Design review of a minibinder against sunflower Pentapeptide

The target is Pentapeptide from Helianthus annuus, possibly a single domain of that protein.

Target sequence: MLAAMFSGRHTLCKDSEKCLKGVDFSFASLRKVIFSGANLHHAQFQGADAENTNFQNATLTGCEFTKANLRGALLAGANLRNANLHCSQLCNVDLRSARLEGAKMRKANLKGANLQRACLVGVDLTDTVSNFDS

Starting binder: DELEEFFESFFSLLSIIVKMGENNLAELLKLLRKGPDDPDGRKEAEEKMKRFVRILARLFSQMLEMVEEFIKSLQ

A model of the two together, with the target as the first chain:
């Protein structure tokens, strides 16, 4: 019922950036949820199942993704500055043009991730699994 | 315009709530199919439901704040 009513894609505007700051989604099931353009500044996603979740162009600065499942997530254009992605599953994630300055990605699994035009200045990539053949 | 942007944001937040509800309902039903002889499954379902309700309450509160701020911007 509600899903049918709102199943279409929505273009998020700047005002949606105020809705989700600091929300605790830890251990939540977020598969295929659409957060595109959302303001998720400092939101908590520790241990969350965010497989195939859409974060395109979202503000994710300072977010906690420790041990989160982000397999296949859409993060193109997302702002992940200073986010904590320690031990997260990022297989096949789309990070094109993402901003990752200062992000912590120790032990993250980046196999198959698309990092074209991503900014990785100051990123901690210690012990990651990745395809850095570009 | 600003009114259209507000309603697009409002309904986008609502769609998040709906999708999370679908995800959590499916998981809850899987756990409850184990029946009364699975106390670990019932405890897990209870914790998932508590977490979902807590998140839902937060999201509705955010929706109300968004509406209030929009009305103030019309002043």
């Amino acid at each position: 019922m509600l899903a049918a009513m709102f199943s279409g894609r929505h273009t998020l505007c700047k005002d949606s950036e105020k809705c989700l700051k600091g929300v605790d989604f830890s251990f939540a099931s977020l598969r295929k949820v659409i957060f595109s353009g959302a303001n998720l500044h400092h939101a908590q996603f520790q241990g969350a199942d965010a497989e195939n979740t859409n974060f395109q162009n979202a503000t994710l600065t300072g977010c906690e993704f420790t041990k989160a499942n982000l397999r296949g997530a859409l993060l193109a254009g997302a702002n992940l500055r200073n986010a904590n992605l320690h031990c997260s599953q990022l297989c096949n994630v789309d990070l094109r043009s993402a901003r990752l300055e200062g992000a912590k990605m120790r032990k993250a699994n980046l196999k198959g991730a698309n990092l074209q035009r991503a900014c990785l200045v100051g990123v901690d990539l210690t012990d990651t699994v990745s395809n850095f053949d570009s | 315009d600003e009114l259209e942007e507000f309603f697009e944001s409002f309904f986008s937040l609502l769609s998040i709530i709906v999708k999370m509800g679908e995800n959590n309902l499916a998981e809850l039903l899987k756990l409850l199919r184990k029946g009364p002889d699975d106390p670990d499954g019932r405890k897990e379902a209870e914790e998932k439901m508590k977490r979902f309700v807590r998140i839902l309450a937060r999201l509705f509160s955010q929706m109300l704040e968004m509406v209030e701020e929009f009305i103030k911007s019309l002043q």

All structures and binding effects described here come from computation, not from measurement.

The first round tries p.Met20Trp, and the variant is predicted to bind the target worse than the starting design, our initial baseline. Met20, in the binder's first helix, rests against target Phe25 and Leu30. With tryptophan there, the binder cannot be placed reliably. A rigid double ring may be too bulky for a space that suits flexible methionine.

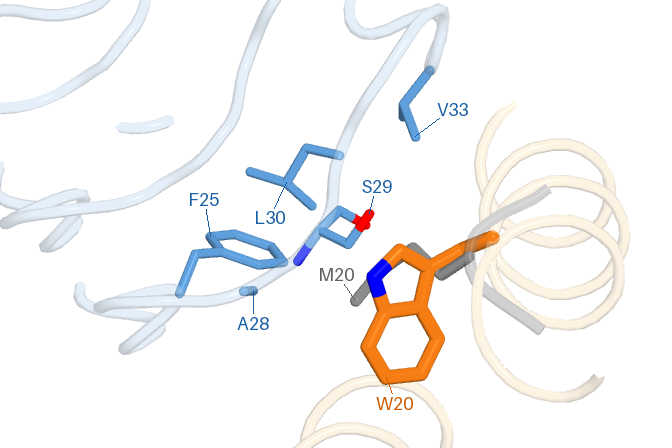
The p.Met20Trp change near target Phe25 and Leu30, with the old side chain gray, the new one orange and target residues blue. Each close-up shows one of several predicted models, with close polar atoms joined by dashes; the text goes by what most predictions agree on, which may be fewer bonds.

After p.Leu13Ile, p.Glu22Tyr and p.Ile55Lys together, the binder is expected to lose affinity relative to the baseline. Its Leu13 only grazes target Leu20, its Glu22 has no lasting contact, and its Ile55, in the second helix, lies against target Phe25. The variant has no dependable binding position. Putting a charge on that hydrophobic contact is a plausible cause, but the three changes cannot be separated.

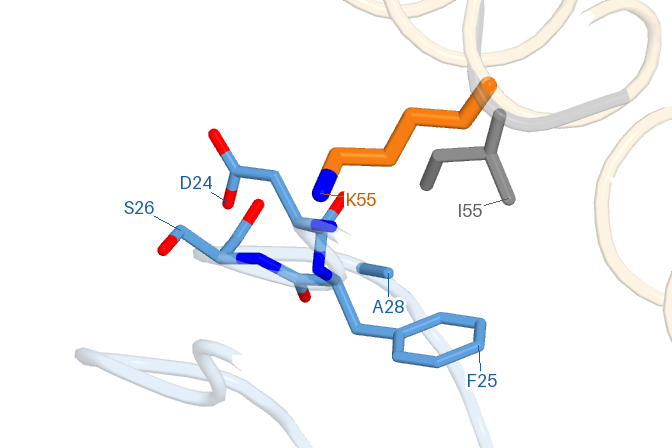
The p.Ile55Lys change beside target Asp24, Phe25 and Ser26.

The round with p.Glu27Lys is a predicted regression from the baseline. Binder Glu27, in the first helix, hydrogen-bonds to target Ser29 and forms a salt bridge with target Arg31. Lysine leaves the binding position uncertain, probably because it brings a positive charge up to the arginine.

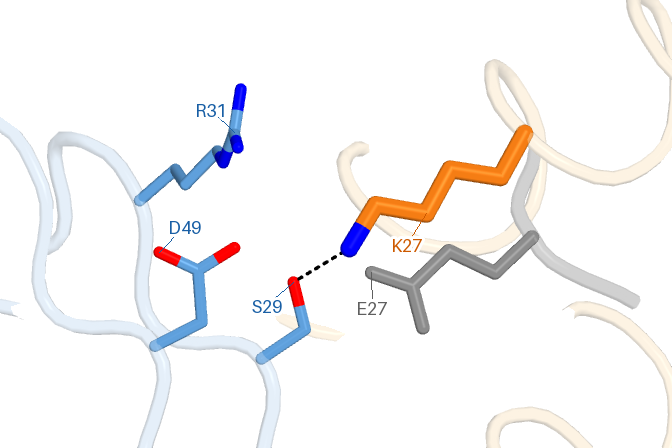
The p.Glu27Lys change with target Ser29, Arg31 and Asp49.

My read of the prediction for p.Glu27Gln is no real difference in affinity. Glutamine gives up the salt bridge and only brushes target Ser29, but the binder shifts and its Arg51 gains a hydrogen bond to the backbone of target Ser26, which may compensate. Removing the charge here appears tolerable where reversing it does not. The baseline keeps Glu27.

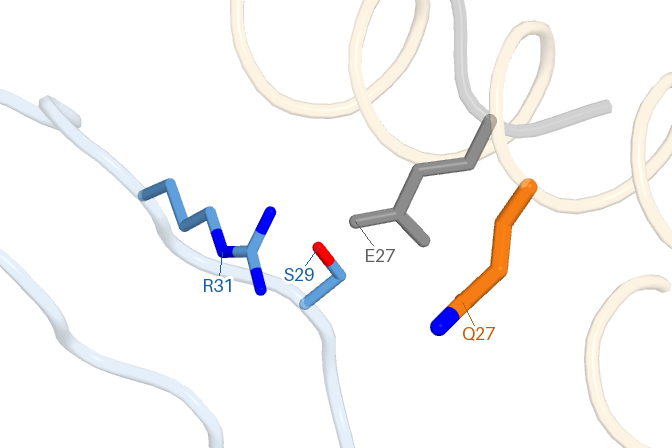
The p.Glu27Gln change with target Ser29 and Arg31.

With p.Arg58Gln, recognition of the target is predicted to improve. Arg58, in the binder's second helix, leans on target Val23. In a shifted arrangement, glutamine meets target Phe6 and hydrogen-bonds to the backbone of target Asp24. A shorter, neutral amide seems well suited to reaching that main chain. This variant becomes the baseline.

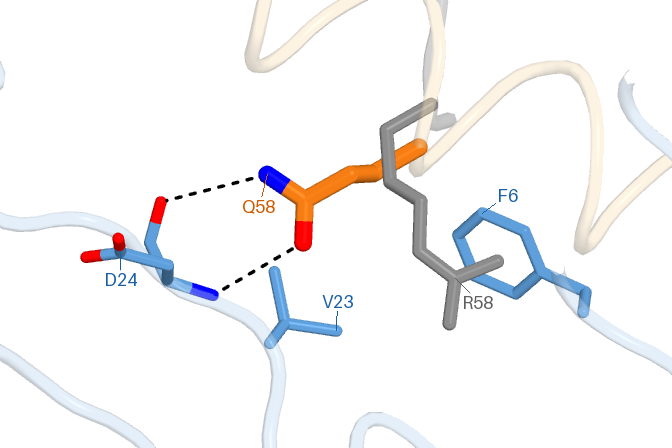
The p.Arg58Gln change among target Phe6, Val23 and Asp24.

The p.Glu5Arg variant is predicted to bind about as well as the baseline. Glu5, near the start of the binder, has no persistent partner, whereas arginine forms a salt bridge with target Glu17. Such a pair may be worth little at the edge of the interface, where water competes for both charges. The change is not kept.

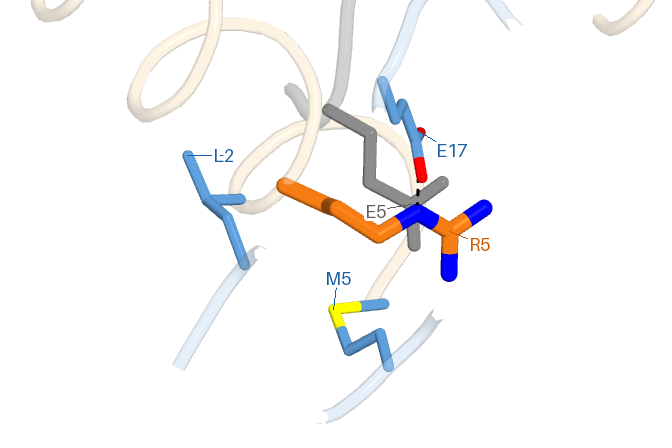
The p.Glu5Arg change near target Leu2, Met5 and Glu17.

After p.Arg51Phe, the binder is expected to show a large loss in affinity. Arg51, in its second helix, lies against target Phe27, and phenylalanine in its place leaves no trustworthy model of the complex. Arginine can lay its long chain along a ring while keeping its charged tip in water, which a stiff, wholly nonpolar side chain presumably cannot reproduce.

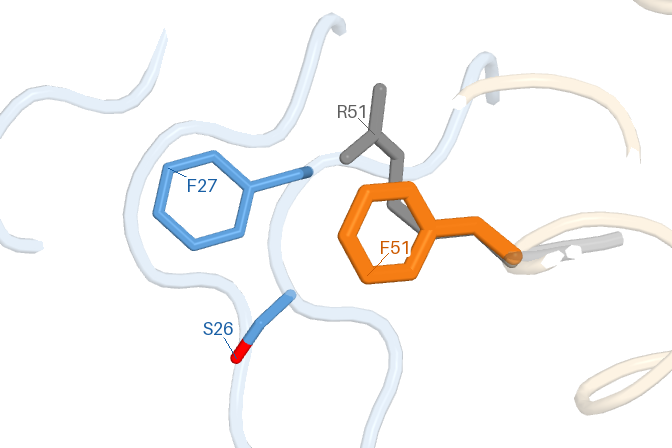
The p.Arg51Phe change beside target Ser26 and Phe27.

For p.Lys19Met, the prediction is a step back from the baseline. Lys19, in the binder's first helix, runs along target Lys32 and Val33. Methionine keeps Val33 but trades Lys32 for target Ile34 as the binder moves. An extra hydrophobic neighbor looks harmless, so the contacts do not explain the loss.

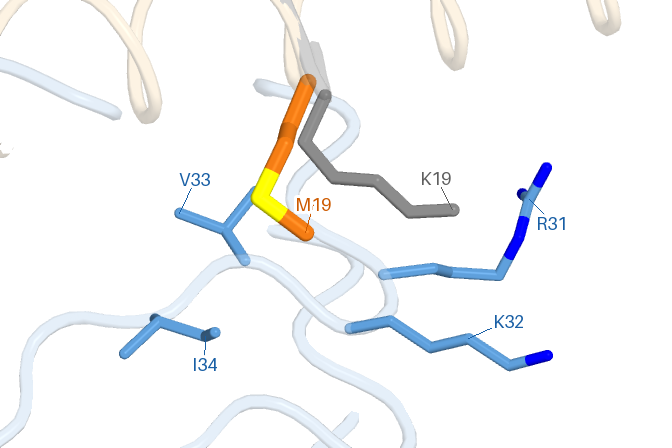
The p.Lys19Met change alongside target Lys32, Val33 and Ile34.

I read p.Arg54His as making no real difference to predicted affinity. Arg54, in the binder's second helix, forms a salt bridge with target Asp24, while the shorter histidine hardly reaches that residue in a shifted complex. The bridge appears dispensable, though the baseline retains arginine.

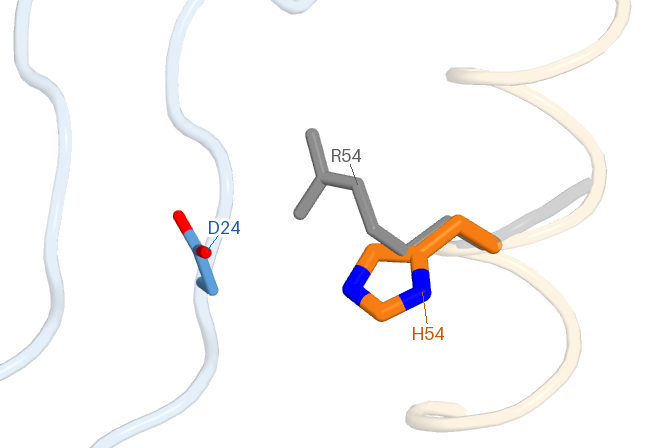
The p.Arg54His change opposite target Asp24.

Should p.Glu27Asp be made, recognition of the target is expected to improve. In the current baseline, binder Glu27 holds only its salt bridge with target Arg31. Aspartate keeps this and adds a hydrogen bond to target Ser29. As the binder resettles, its Asn23 comes to rest against Arg31 and its Lys48 hydrogen-bonds to Ser29. The same charge on a shorter side chain may draw this target loop closer. The change joins Gln58 in the baseline.

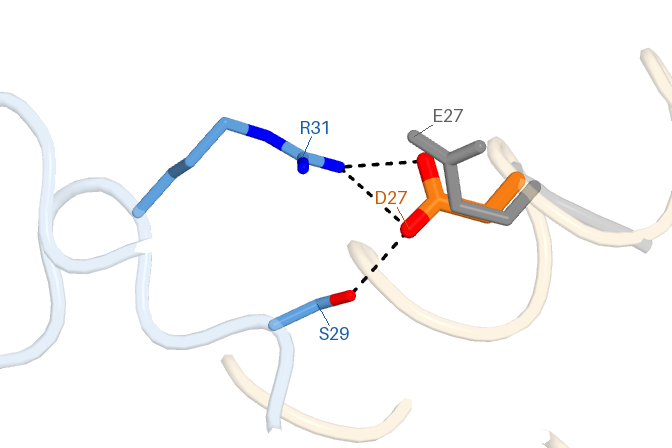
The p.Glu27Asp change with target Ser29 and Arg31.

The p.Ser9Leu variant is modelled as binding about equally with the baseline. Ser9, in the binder's first helix, skims target Glu17 and Lys18, and leucine instead meets target Ser16. That small polar partner probably offers little hydrophobic surface to bury. The baseline stands.

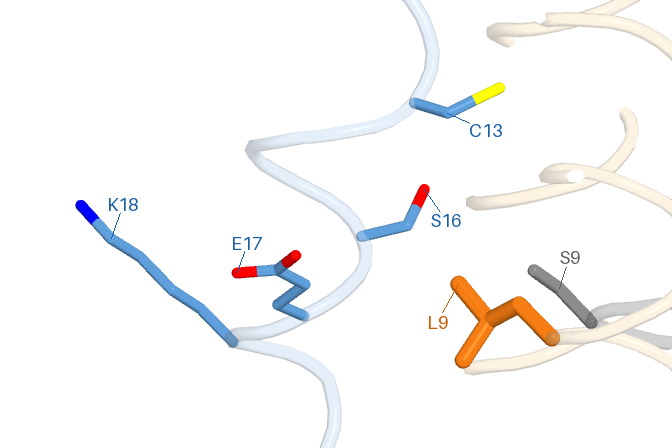
The p.Ser9Leu change near target Ser16, Glu17 and Lys18.

After p.Met20Ile, the binder is predicted to lose affinity. Isoleucine still touches target Phe25 and Leu30, but the binder moves. Its Asn24 gains contact with target Ser29, including a backbone hydrogen bond, while its Leu13 leaves target Leu20, its Asn23 no longer rests on target Arg31, and its Lys48 loses the bond to Ser29. Taken with the tryptophan result, this suggests that the site needs methionine's slim, flexible shape as well as its hydrophobicity.

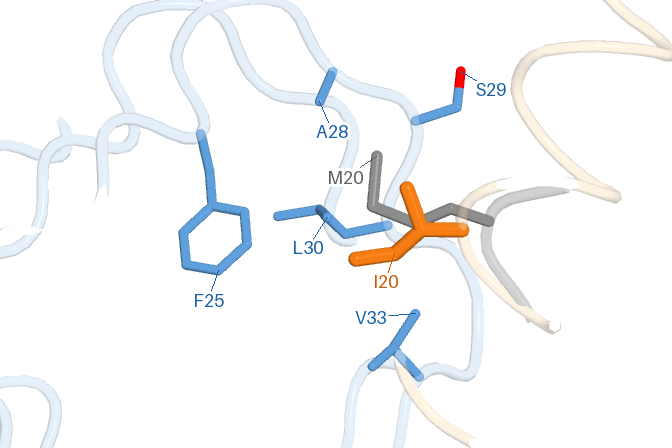
The p.Met20Ile change near target Phe25, Ser29 and Leu30.

The round with p.Glu4Val leaves predicted binding level with the baseline. The binder shifts, but neither side chain at this position near its amino terminus engages the target consistently, so there is probably little to gain or lose. Glu4 stays.

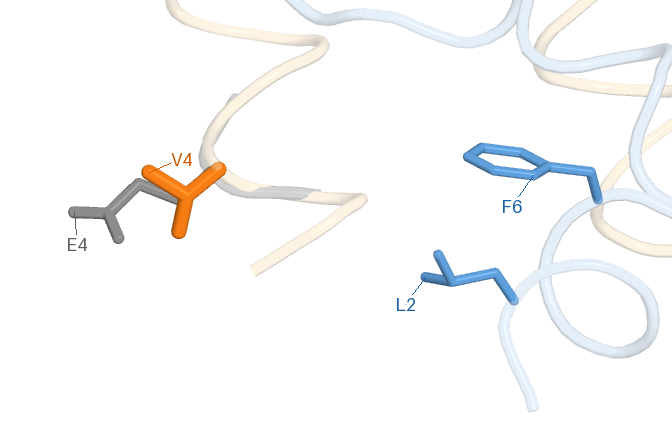
The p.Glu4Val change with target Leu2 and Phe6.

My read on p.Gln58Glu is that computed affinity hardly moves. Binder Gln58 now lies against target Val23 and hydrogen-bonds to the backbone of target Asp24. Glutamate keeps the former contact but, lacking a side-chain donor, loses the bond. In the shifted complex, binder Arg54 takes up both a backbone hydrogen bond and a salt bridge with Asp24, while binder Glu69 comes close to the similarly charged target Asp15. These effects may cancel, and Gln58 stays.

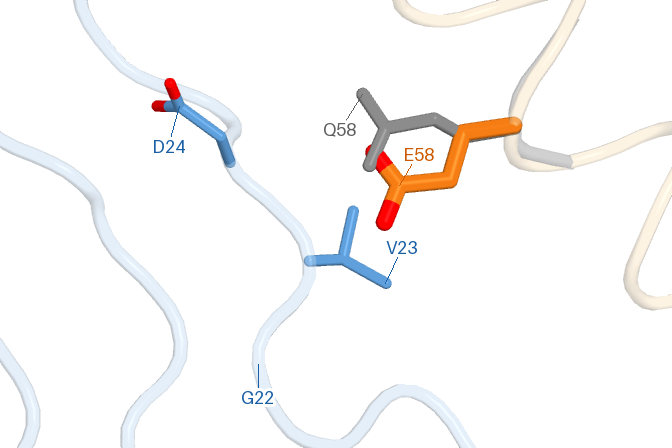
The p.Gln58Glu change beside target Gly22, Val23 and Asp24.

With p.Ile55Phe, recognition of the target is predicted to deteriorate. Both binder side chains sit against target Phe25, so the contacts give no clear reason. The larger, flat ring may simply fit less comfortably than isoleucine.

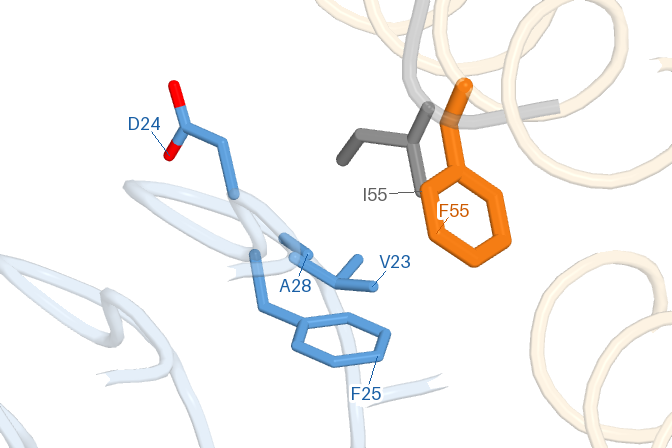
The p.Ile55Phe change near target Val23, Asp24 and Phe25.

The variant combining p.Ser9Leu, p.Ser12Phe and p.Leu13Tyr is predicted to bind better than the baseline. All three lie in the binder's first helix, and the binder shifts. Leu9 lies along target Glu17 and Lys18, which serine only skims. Phe12 settles against target Lys18, Leu20 and Ala38, where the baseline's Ser12 has no stable contact. Tyr13 preserves leucine's contact with target Leu20 and adds a hydrogen bond to the backbone of target Cys19. The larger side chains plausibly fill space left open before. Since p.Ser9Leu alone is neutral, the gain seems to need at least one of the aromatic changes, but neither is tested alone. All three enter the baseline.

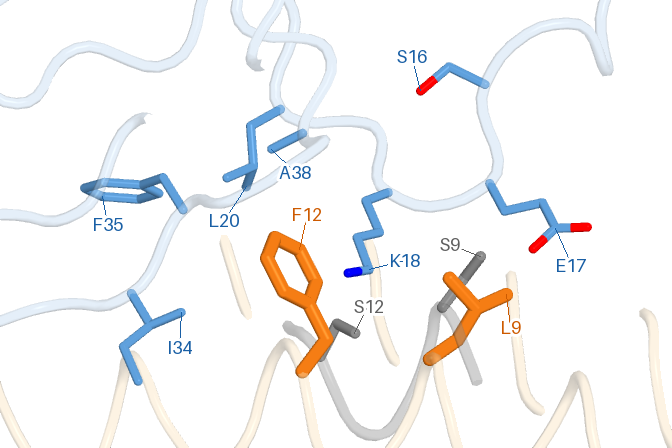
The p.Ser12Phe and p.Ser9Leu changes near target Glu17, Lys18, Leu20 and Ala38.

After p.Glu5Arg on this new baseline, the binder is expected to show parity in affinity. Its Glu5 now sits near the negative charge of target Glu17. Arginine removes that pairing but makes only glancing contact. As before, the charge here seems to matter little, and Glu5 is retained.

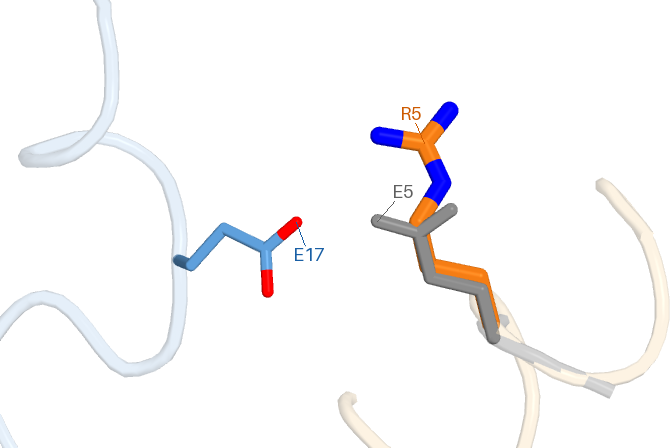
The p.Glu5Arg change opposite target Glu17.

For p.Lys72Glu, the prediction is no change from the baseline. Near the end of the binder's second helix, neither lysine nor glutamate holds a contact with the target, which likely explains why reversing the charge goes unnoticed. Lys72 stays.

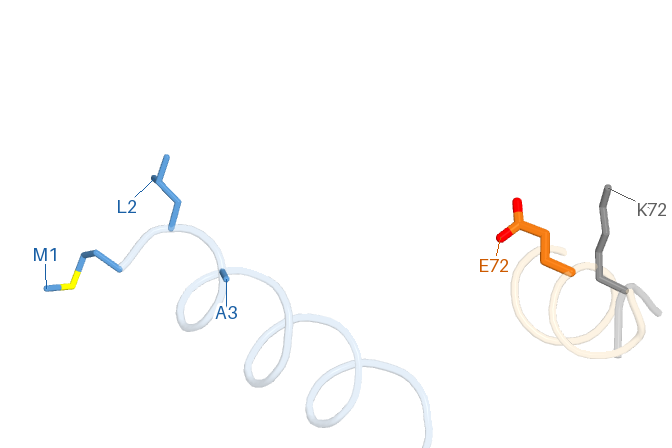
The p.Lys72Glu change with target Met1, Leu2 and Ala3.

The best design overall carries p.Ser9Leu, p.Ser12Phe, p.Leu13Tyr, p.Glu27Asp and p.Arg58Gln. It is predicted to bind far better than the starting design, and its interface is modelled with confidence.

Final binder: DELEEFFELFFFYLSIIVKMGENNLADLLKLLRKGPDDPDGRKEAEEKMKRFVRILAQLFSQMLEMVEEFIKSLQ

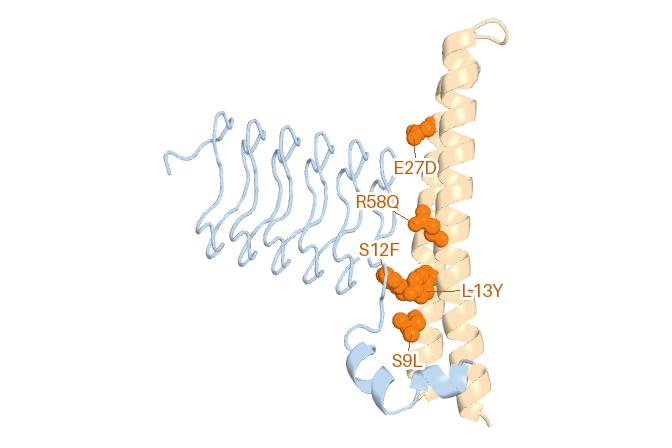
The whole final complex, with the target pale blue, the binder pale orange and side chains that differ from the start as orange spheres.

The predictions favor a binder that covers the nonpolar side chains of the target's loops with closely fitting shapes. At the center, binder Met20 meets target Phe25 and Leu30, Ile55 also meets Phe25, and the untested Ile16 covers target Val33 and Phe35. Flexible methionine and compact isoleucine are preferred at 20 and 55 respectively. On one flank, the predictions favor binder Leu9, Phe12 and Tyr13 as a set, spanning target Glu17 to Leu20, with Phe12 reaching target Ala38. Long, positively charged side chains are preferred at binder 51, against target Phe27, and at binder 19, along target Lys32 and Val33.

The favored polar contacts are mostly made at short reach. Binder position 27 does best with aspartate facing target Ser29 and Arg31, supported by binder Asn23 and Lys48. Position 58 does better with glutamine than arginine beside target Val23 and Asp24, and glutamate serves about as well as glutamine.

The models argue against a positive charge at binder 27, tryptophan or isoleucine at 20, methionine at 19, and phenylalanine at 55 or, above all, at 51. The charge changes tried at binder 4, 5, 54 and 72 offer no predicted benefit.